Mutating a minibinder against a Dyella ACT domain-containing protein

A leucine on one of the target's helices lies at the heart of this site, surrounded by tyrosine and leucine side chains from the starting binder. A target lysine and glutamate flank the nonpolar patch around it. The target is an ACT domain-containing protein from Dyella, and the binder is an 84-residue minibinder.

Target sequence: MPMIRMRISGDHDKLDTLINAIRGIDGIEHVEDVDEESMDEMRDDSSSSELVDDNQGDVVRVEIEAPQKKVELVRNVALLASRELDIAVEFVDEF

Starting binder: SEEERRVVLARYEAIVNRKGNTYHIVIEIYEEENGSPVLVVTIRRDGTTEIEPYHLDLKGMDEEDLALLAATLLRILKRALLSQ

Folding the sequences together gives this model.
């Protein structure tokens, strides 16, 4: 079963909207999302002094298991969401 | 009816009321001359076009998937309008 992988970035609530919309599509088997910035670079040193919070530029990895015939559907949903939600979507072969 | 160049395959619409404005979302799917479906989205606020229509070529999608696409997009747009 094909795996669709995309890296999405933008406002947290808008990313969540896209992910939940994809989960709601009949025929989509599995959707997983992982915050790409879950790794911290020594929190007690520099991470809290200059970094912005989680509300402005989340980057999330999304993996979608879908039948081959649903791949275009998922891609079109993501591309439309990119335009309407002002989020960045990049399809990748692997992370 | 007799002079339309494009065949309308489906039309989906929703009305959203937010902060005193009425938004009318219309998603139409047309069949172009080559048989390929095209999706057009229009959003009007209080009768005036808020977002210019835009087109997506949906080559390779069957009717079930087109319906799912339109339904999903409609939900995304409704959420976006309600959260502004």
């Amino acid at each position: 079963m094909p795996m669709i992988r995309m890296r999405i970035s933008g406002d947290h609530d808008k990313l969540d909207t896209l992910i939940n919309a994809i989960r709601g599509i009949d025929g989509i088997e599995h959707v997983e999302d992982v915050d790409e910035e879950s790794m911290d670079e020594m929190r007690d040193d520099s991470s809290s002094s200059e970094l912005v919070d989680d509300n402005q530029g989340d980057v999330v990895r999304v993996e979608i298991e879908a039948p081959q015939k649903k791949v275009e559907l998922v891609r079109n949903v993501a591309l439309l969401a990119s335009r309407e939600l002002d989020i960045a979507v990049e399809f990748v072969d692997e992370f | 009816s007799e002079e339309e160049r494009r065949v309308v395959l489906a039309r989906y619409e929703a009305i959203v009321n937010r902060k005193g404005n009425t938004y009318h979302i219309v998603i139409e799917i047309y069949e172009e001359e080559n048989g390929s479906p095209v999706l057009v989205v229009t959003i009007r606020r209080d009768g005036t076009t808020e977002i210019e229509p835009y087109h997506l070529d949906l080559k390779g999608m069957d009717e079930e998937d087109l319906a799912l696409l339109a339904a999903t997009l409609l939900r995304i747009l409704k959420r976006a309008l309600l959260s502004q």

All structures and outcomes here are computed rather than measured, with each mutation's effect inferred from how a structure prediction model rates the interface. Every mutation is in the binder, and each mutant is compared with the parent, meaning the best design so far.

1. Q: What does L68N, in the binder's helix, do? A: It is expected to reduce affinity. In the parent, binder L68 rests against target L73, whereas the mutant cannot be placed reliably on the target. A polar amide is probably a poor substitute in this leucine-to-leucine contact.

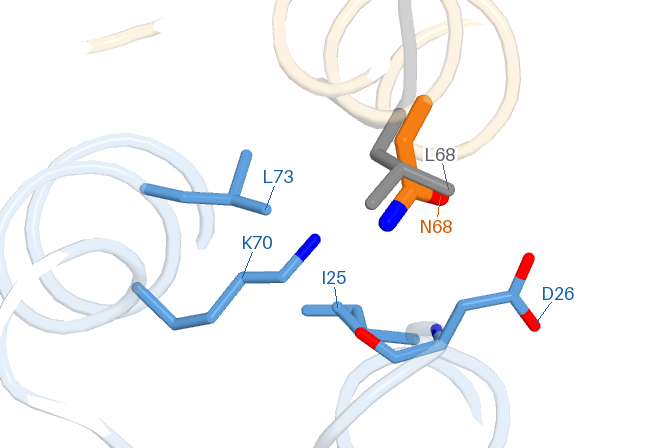
L68N, with the old side chain in gray, the new one in orange, and target I25, D26, K70 and L73 in blue. Each close-up shows one of several predicted models, with close polar atoms joined by dashes; some don't hold up in repeat predictions, and the text doesn't count them.

2. Q: How does the loop mutation M61F fare? A: A large reduction in affinity is expected. Binder M61 lies against target L73, and with phenylalanine there the binding arrangement becomes uncertain. Both side chains are nonpolar, so the trouble may be shape: a rigid ring cannot bend into place as methionine can.

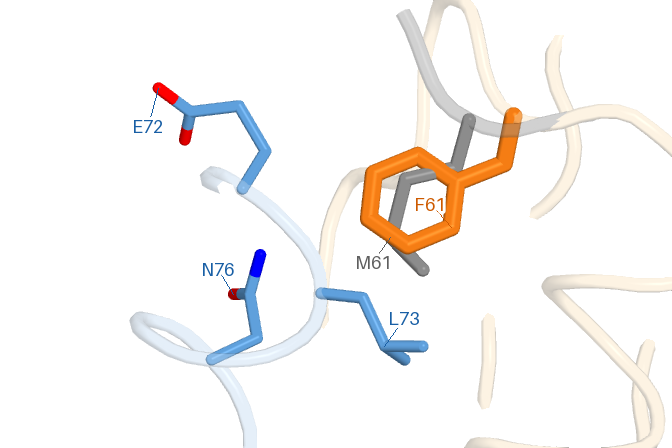
M61F beside target E72, L73 and N76.

3. Q: What follows from D65G, in the helix? A: Affinity is expected to fall sharply. Binder D65 forms a salt bridge with target K70, and the mutant yields no trustworthy complex. Glycine removes the negative charge and also tends to loosen helices, so either effect could contribute.

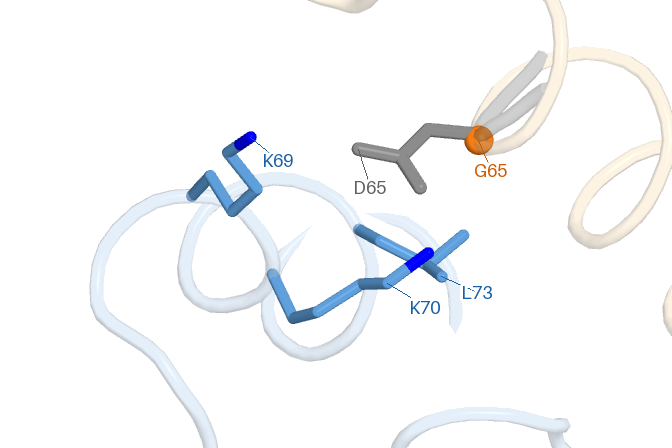
D65G, with the mutant laid onto the parent's pose, near target K69, K70 and L73.

4. Q: What is the effect of L69V, also in the helix? A: This mutation is expected to reduce affinity greatly. Binder L69 nestles among target L73, N76, V77 and L80, while the mutant's placement is unresolved. Valine is shorter and branches closer to the backbone, so it probably cannot fill the same space.

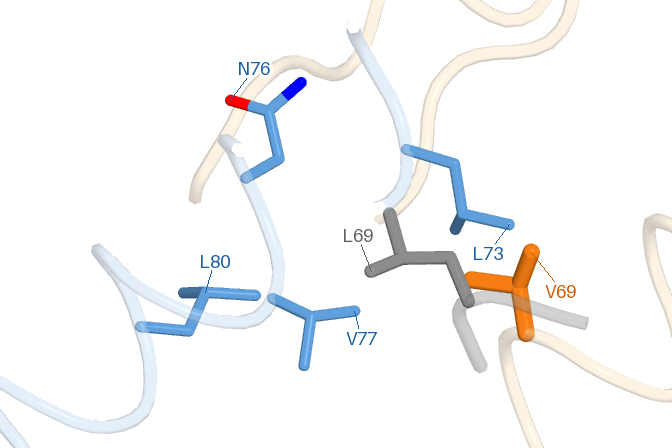
L69V with target L73, N76, V77 and L80.

5. Q: What happens with S1P, at the binder's N terminus? A: Expected affinity is essentially unchanged. Neither serine nor proline keeps up any contact with the target, which may explain the tolerance. The starting design remains the parent.

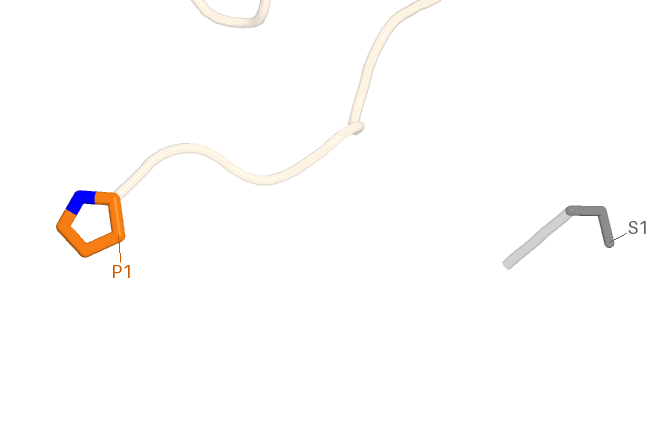
S1P, with the old binder laid onto the new pose and no target residue near enough to draw.

6. Q: How does Y12S, in the first strand, turn out? A: It is expected to enhance affinity greatly, and this mutant becomes the parent. Neither side chain has a lasting contact with the target. Elsewhere, binder E64 gains a salt bridge with target K70, and binder R75 gains a hydrogen bond to the backbone of target A21. Removing the bulky ring may let the binder settle differently, but the contacts do not show how.

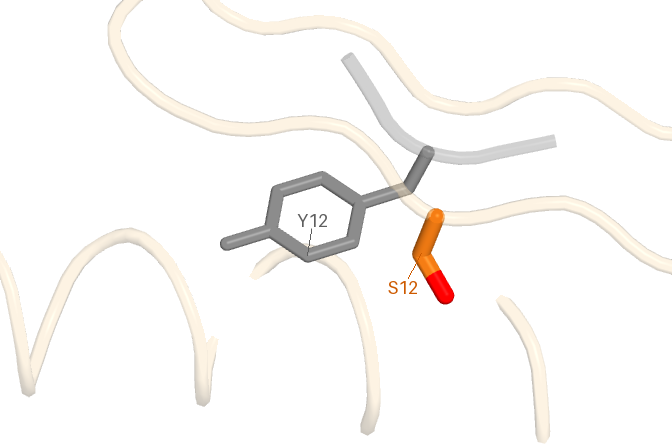
Y12S, with no target residue close enough to show.

7. Q: What does the loop mutation L56A do? A: A steep drop in affinity is expected. Alanine still meets target L80, as leucine does, but the surroundings shift. Binder L58, D65 and I76 pick up packing against target N76, K70 and A81 respectively, and binder E64 loses its salt bridge. A lone methyl group probably covers target L80 too thinly for the new contacts to compensate.

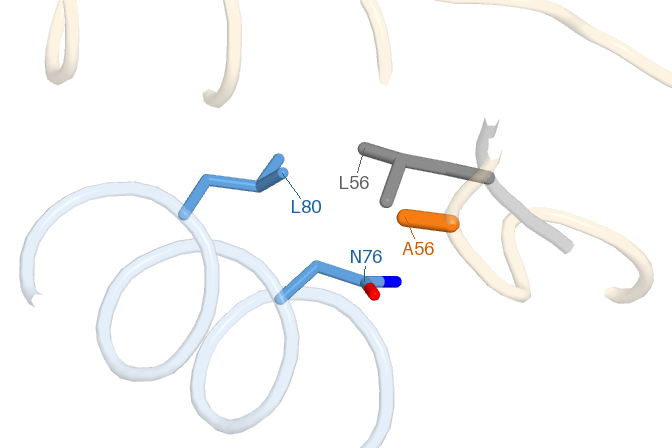
L56A next to target N76 and L80.

8. Q: What comes of H55D, in the fourth strand? A: The mutation is expected to reduce affinity. Position 55 does not steadily engage the target in either form. However, binder E52 now sits close to the like-charged target E84, and the bridge from binder E64 to target K70 disappears. Repulsion between the glutamates is a plausible indirect cause.

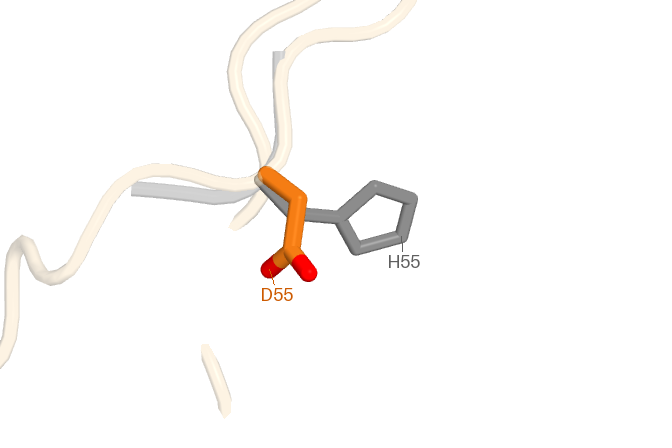
H55D, with no target residue within drawing range.

9. Q: How does E64L, in the helix, compare with the parent? A: Affinity is expected to stay about level, so E64 is kept. Its salt bridge with target K70 gives way to a glancing leucine contact. That bridge therefore seems dispensable, perhaps because binder D65 can pair with the same lysine.

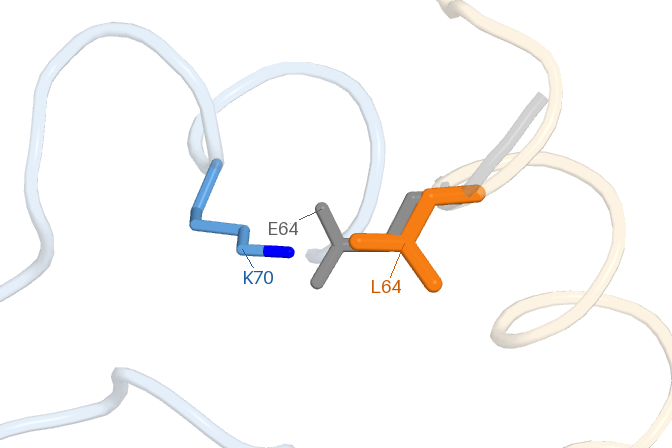
E64L alongside target K70.

10. Q: What is the result of E52R, in the fourth strand? A: Enhanced affinity is expected, and the parent now carries Y12S+E52R. The old glutamate only grazes target E84, whereas arginine forms a salt bridge with it. Replacing a like charge with an opposite one probably accounts for the gain, which comes even though binder E64 loses its bridge to target K70.

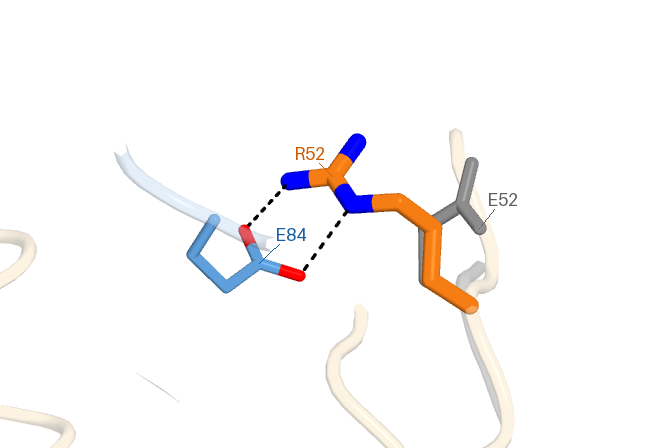
E52R alongside target E84.

11. Q: What does Y54N, in the same strand, do? A: It is expected to reduce affinity severely. Binder Y54 lies across target L80, R83 and E84 and also hydrogen-bonds to that glutamate. With asparagine, no dependable binding geometry emerges. The small amide can make hydrogen bonds, but it likely lacks the reach and broad packing surface of tyrosine.

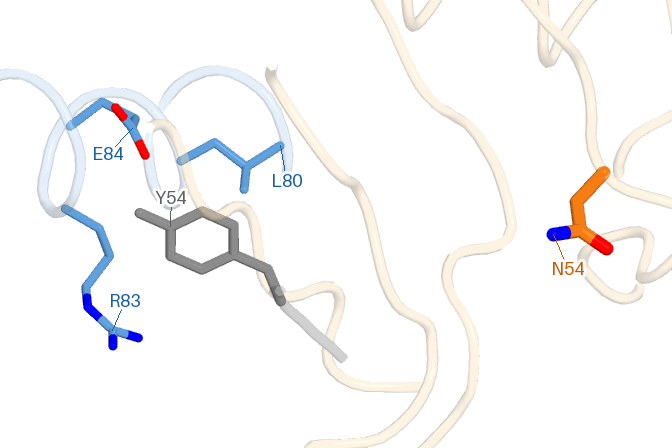
Y54N, with the mutant laid onto the parent's pose, near target L80, R83 and E84.

12. Q: How does the loop mutation K59H fare? A: No appreciable change in affinity is expected, and the parent stands. Lysine and histidine each just brush target E72, suggesting that the lysine's positive charge contributes little here.

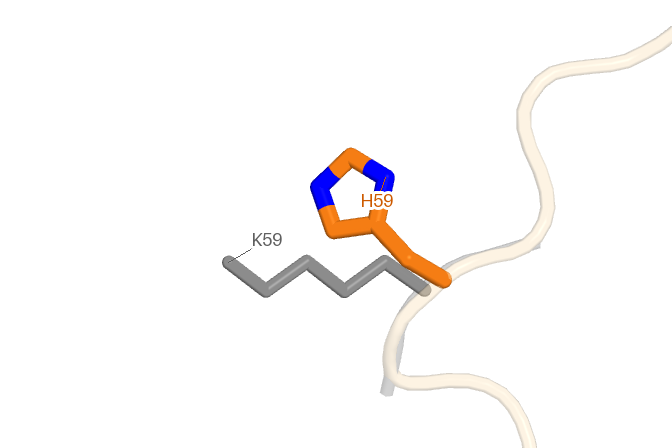
K59H, with no target residue near enough to appear.

13. Q: What happens with L56V, in the same loop? A: Expected affinity holds steady, and the parent keeps its leucine. Valine preserves the packing against target L80. Taken with L56A, this suggests that the position needs more nonpolar bulk than alanine offers, though not the exact shape of leucine.

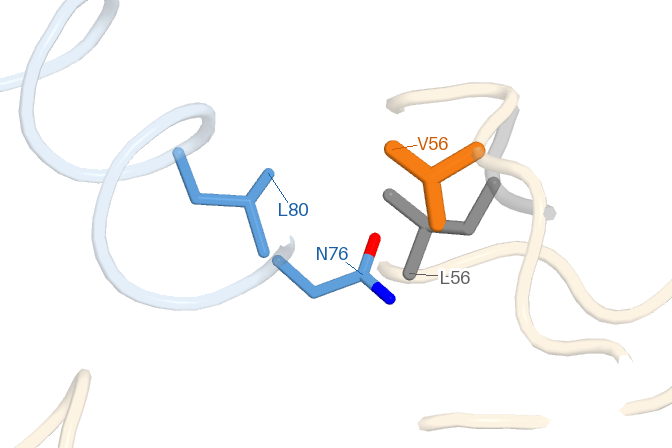
L56V next to target N76 and L80.

14. Q: What follows from R75Q, in the helix? A: The mutant is expected to match the parent's affinity and is not carried forward. In this parent, binder R75 only skims target A21, G24 and I25, and glutamine makes no persistent contact. So light an interaction apparently costs little to lose.

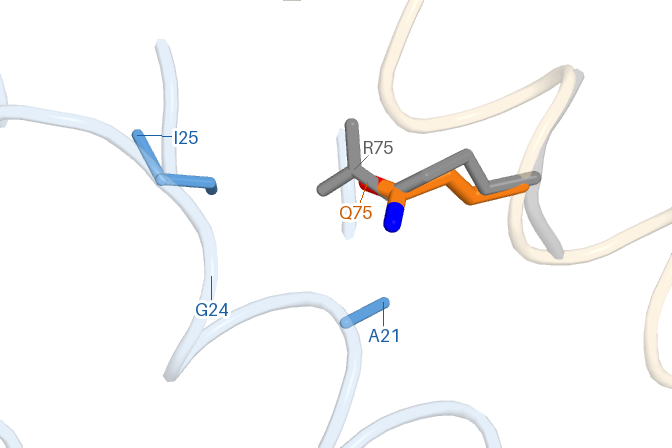
R75Q with target A21, G24 and I25.

15. Q: What is the effect of L73M, in the binder's helix? A: It is expected to leave affinity much as it is, so the parent is retained. Binder L73 presses against target L80, and methionine does likewise. A flexible nonpolar side chain of similar size seems to serve equally well.

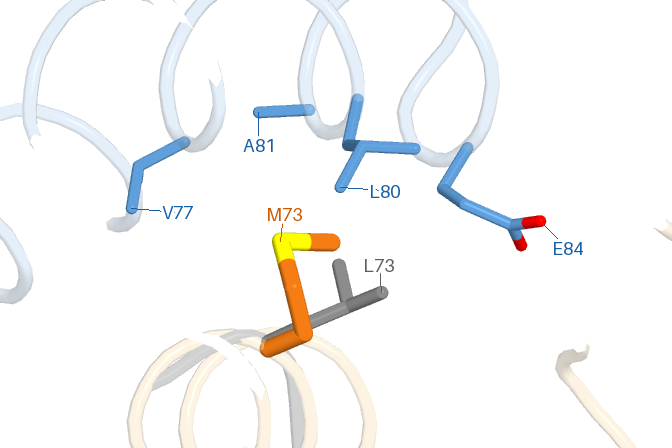
Binder L73M among target V77, L80, A81 and E84.

16. Q: How does the helix mutation E64Q turn out? A: Little difference in affinity is expected, and the mutation is not kept. Binder E64 has only marginal contact with target K70 in this parent, as does glutamine. In agreement with E64L, the negative charge appears optional.

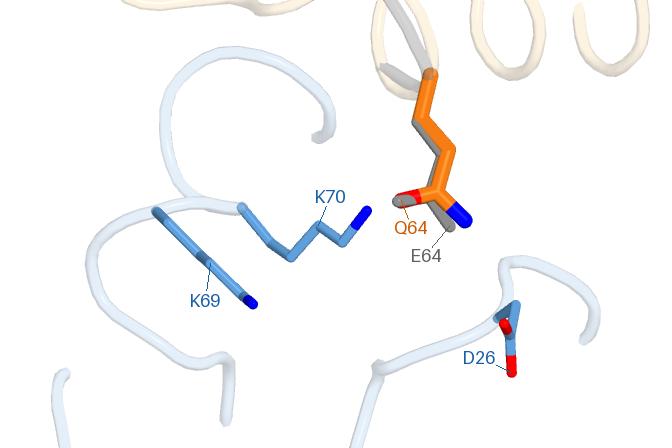
E64Q near target D26, K69 and K70.

17. Q: What does L73A, in the binder's helix, do? A: Affinity is expected to remain about the same, leaving the parent in place. Alanine scarcely reaches target L80. Binder L56 and L69 also lose their packing against that leucine, and binder V41 loses its contact with target E84. The contacts do not explain why these losses are tolerated.

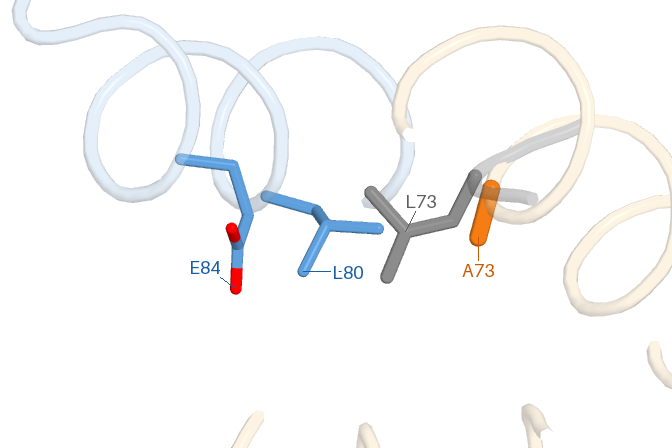
Binder L73A with target L80 and E84.

18. Q: What comes of the loop mutation K59N? A: It is expected to be roughly neutral for affinity and is not adopted. Asparagine, like lysine, makes only faint contact with target E72, while binder V41 slips away from target E84. As with K59H, the side chain at this position seems to matter little.

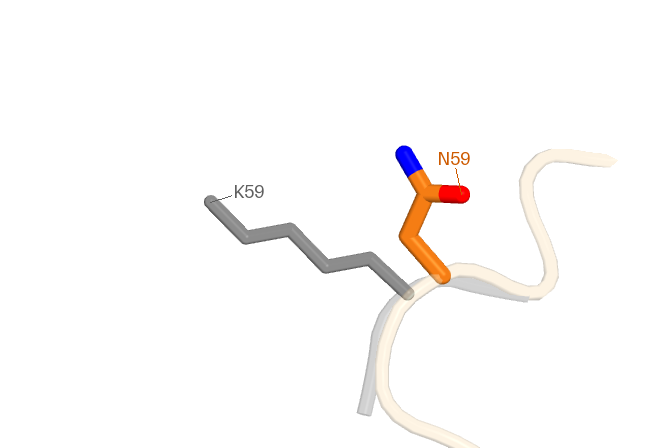
K59N, with no target residue close enough to draw.

The best design overall is Y12S+E52R, which is expected to have much higher affinity than the starting binder.

Final binder: SEEERRVVLARSEAIVNRKGNTYHIVIEIYEEENGSPVLVVTIRRDGTTEIRPYHLDLKGMDEEDLALLAATLLRILKRALLSQ

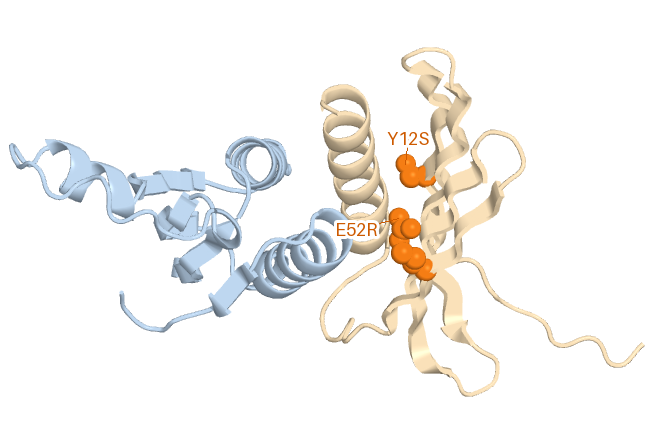
The whole final complex, with the target in pale blue, the binder in pale orange, and the side chains changed by Y12S+E52R as orange spheres.

For this target, the predictions favor a well-fitted nonpolar cover over target L73, V77 and L80. On the binder, that means leucine at 68 and 69, flexible methionine at 61, and leucine or valine at 56. Tyrosine at 54 extends the cover and adds a hydrogen bond to target E84. Binder T72 and I76 also pack around target A21, although no mutant tests them.

At the edges, the predictions favor complementary charges, with binder D65 facing target K70 and binder R52 facing target E84. They also prefer serine to tyrosine at binder position 12, apparently through an indirect effect. Binder positions 1, 59, 64, 73 and 75 tolerate the substitutions tried.

The binder changes to avoid, according to the predictions, are valine at 69, alanine at 56, asparagine at 54 or 68, phenylalanine at 61, glycine at 65, and aspartate at 55, on the strand that runs past the negatively charged target E84.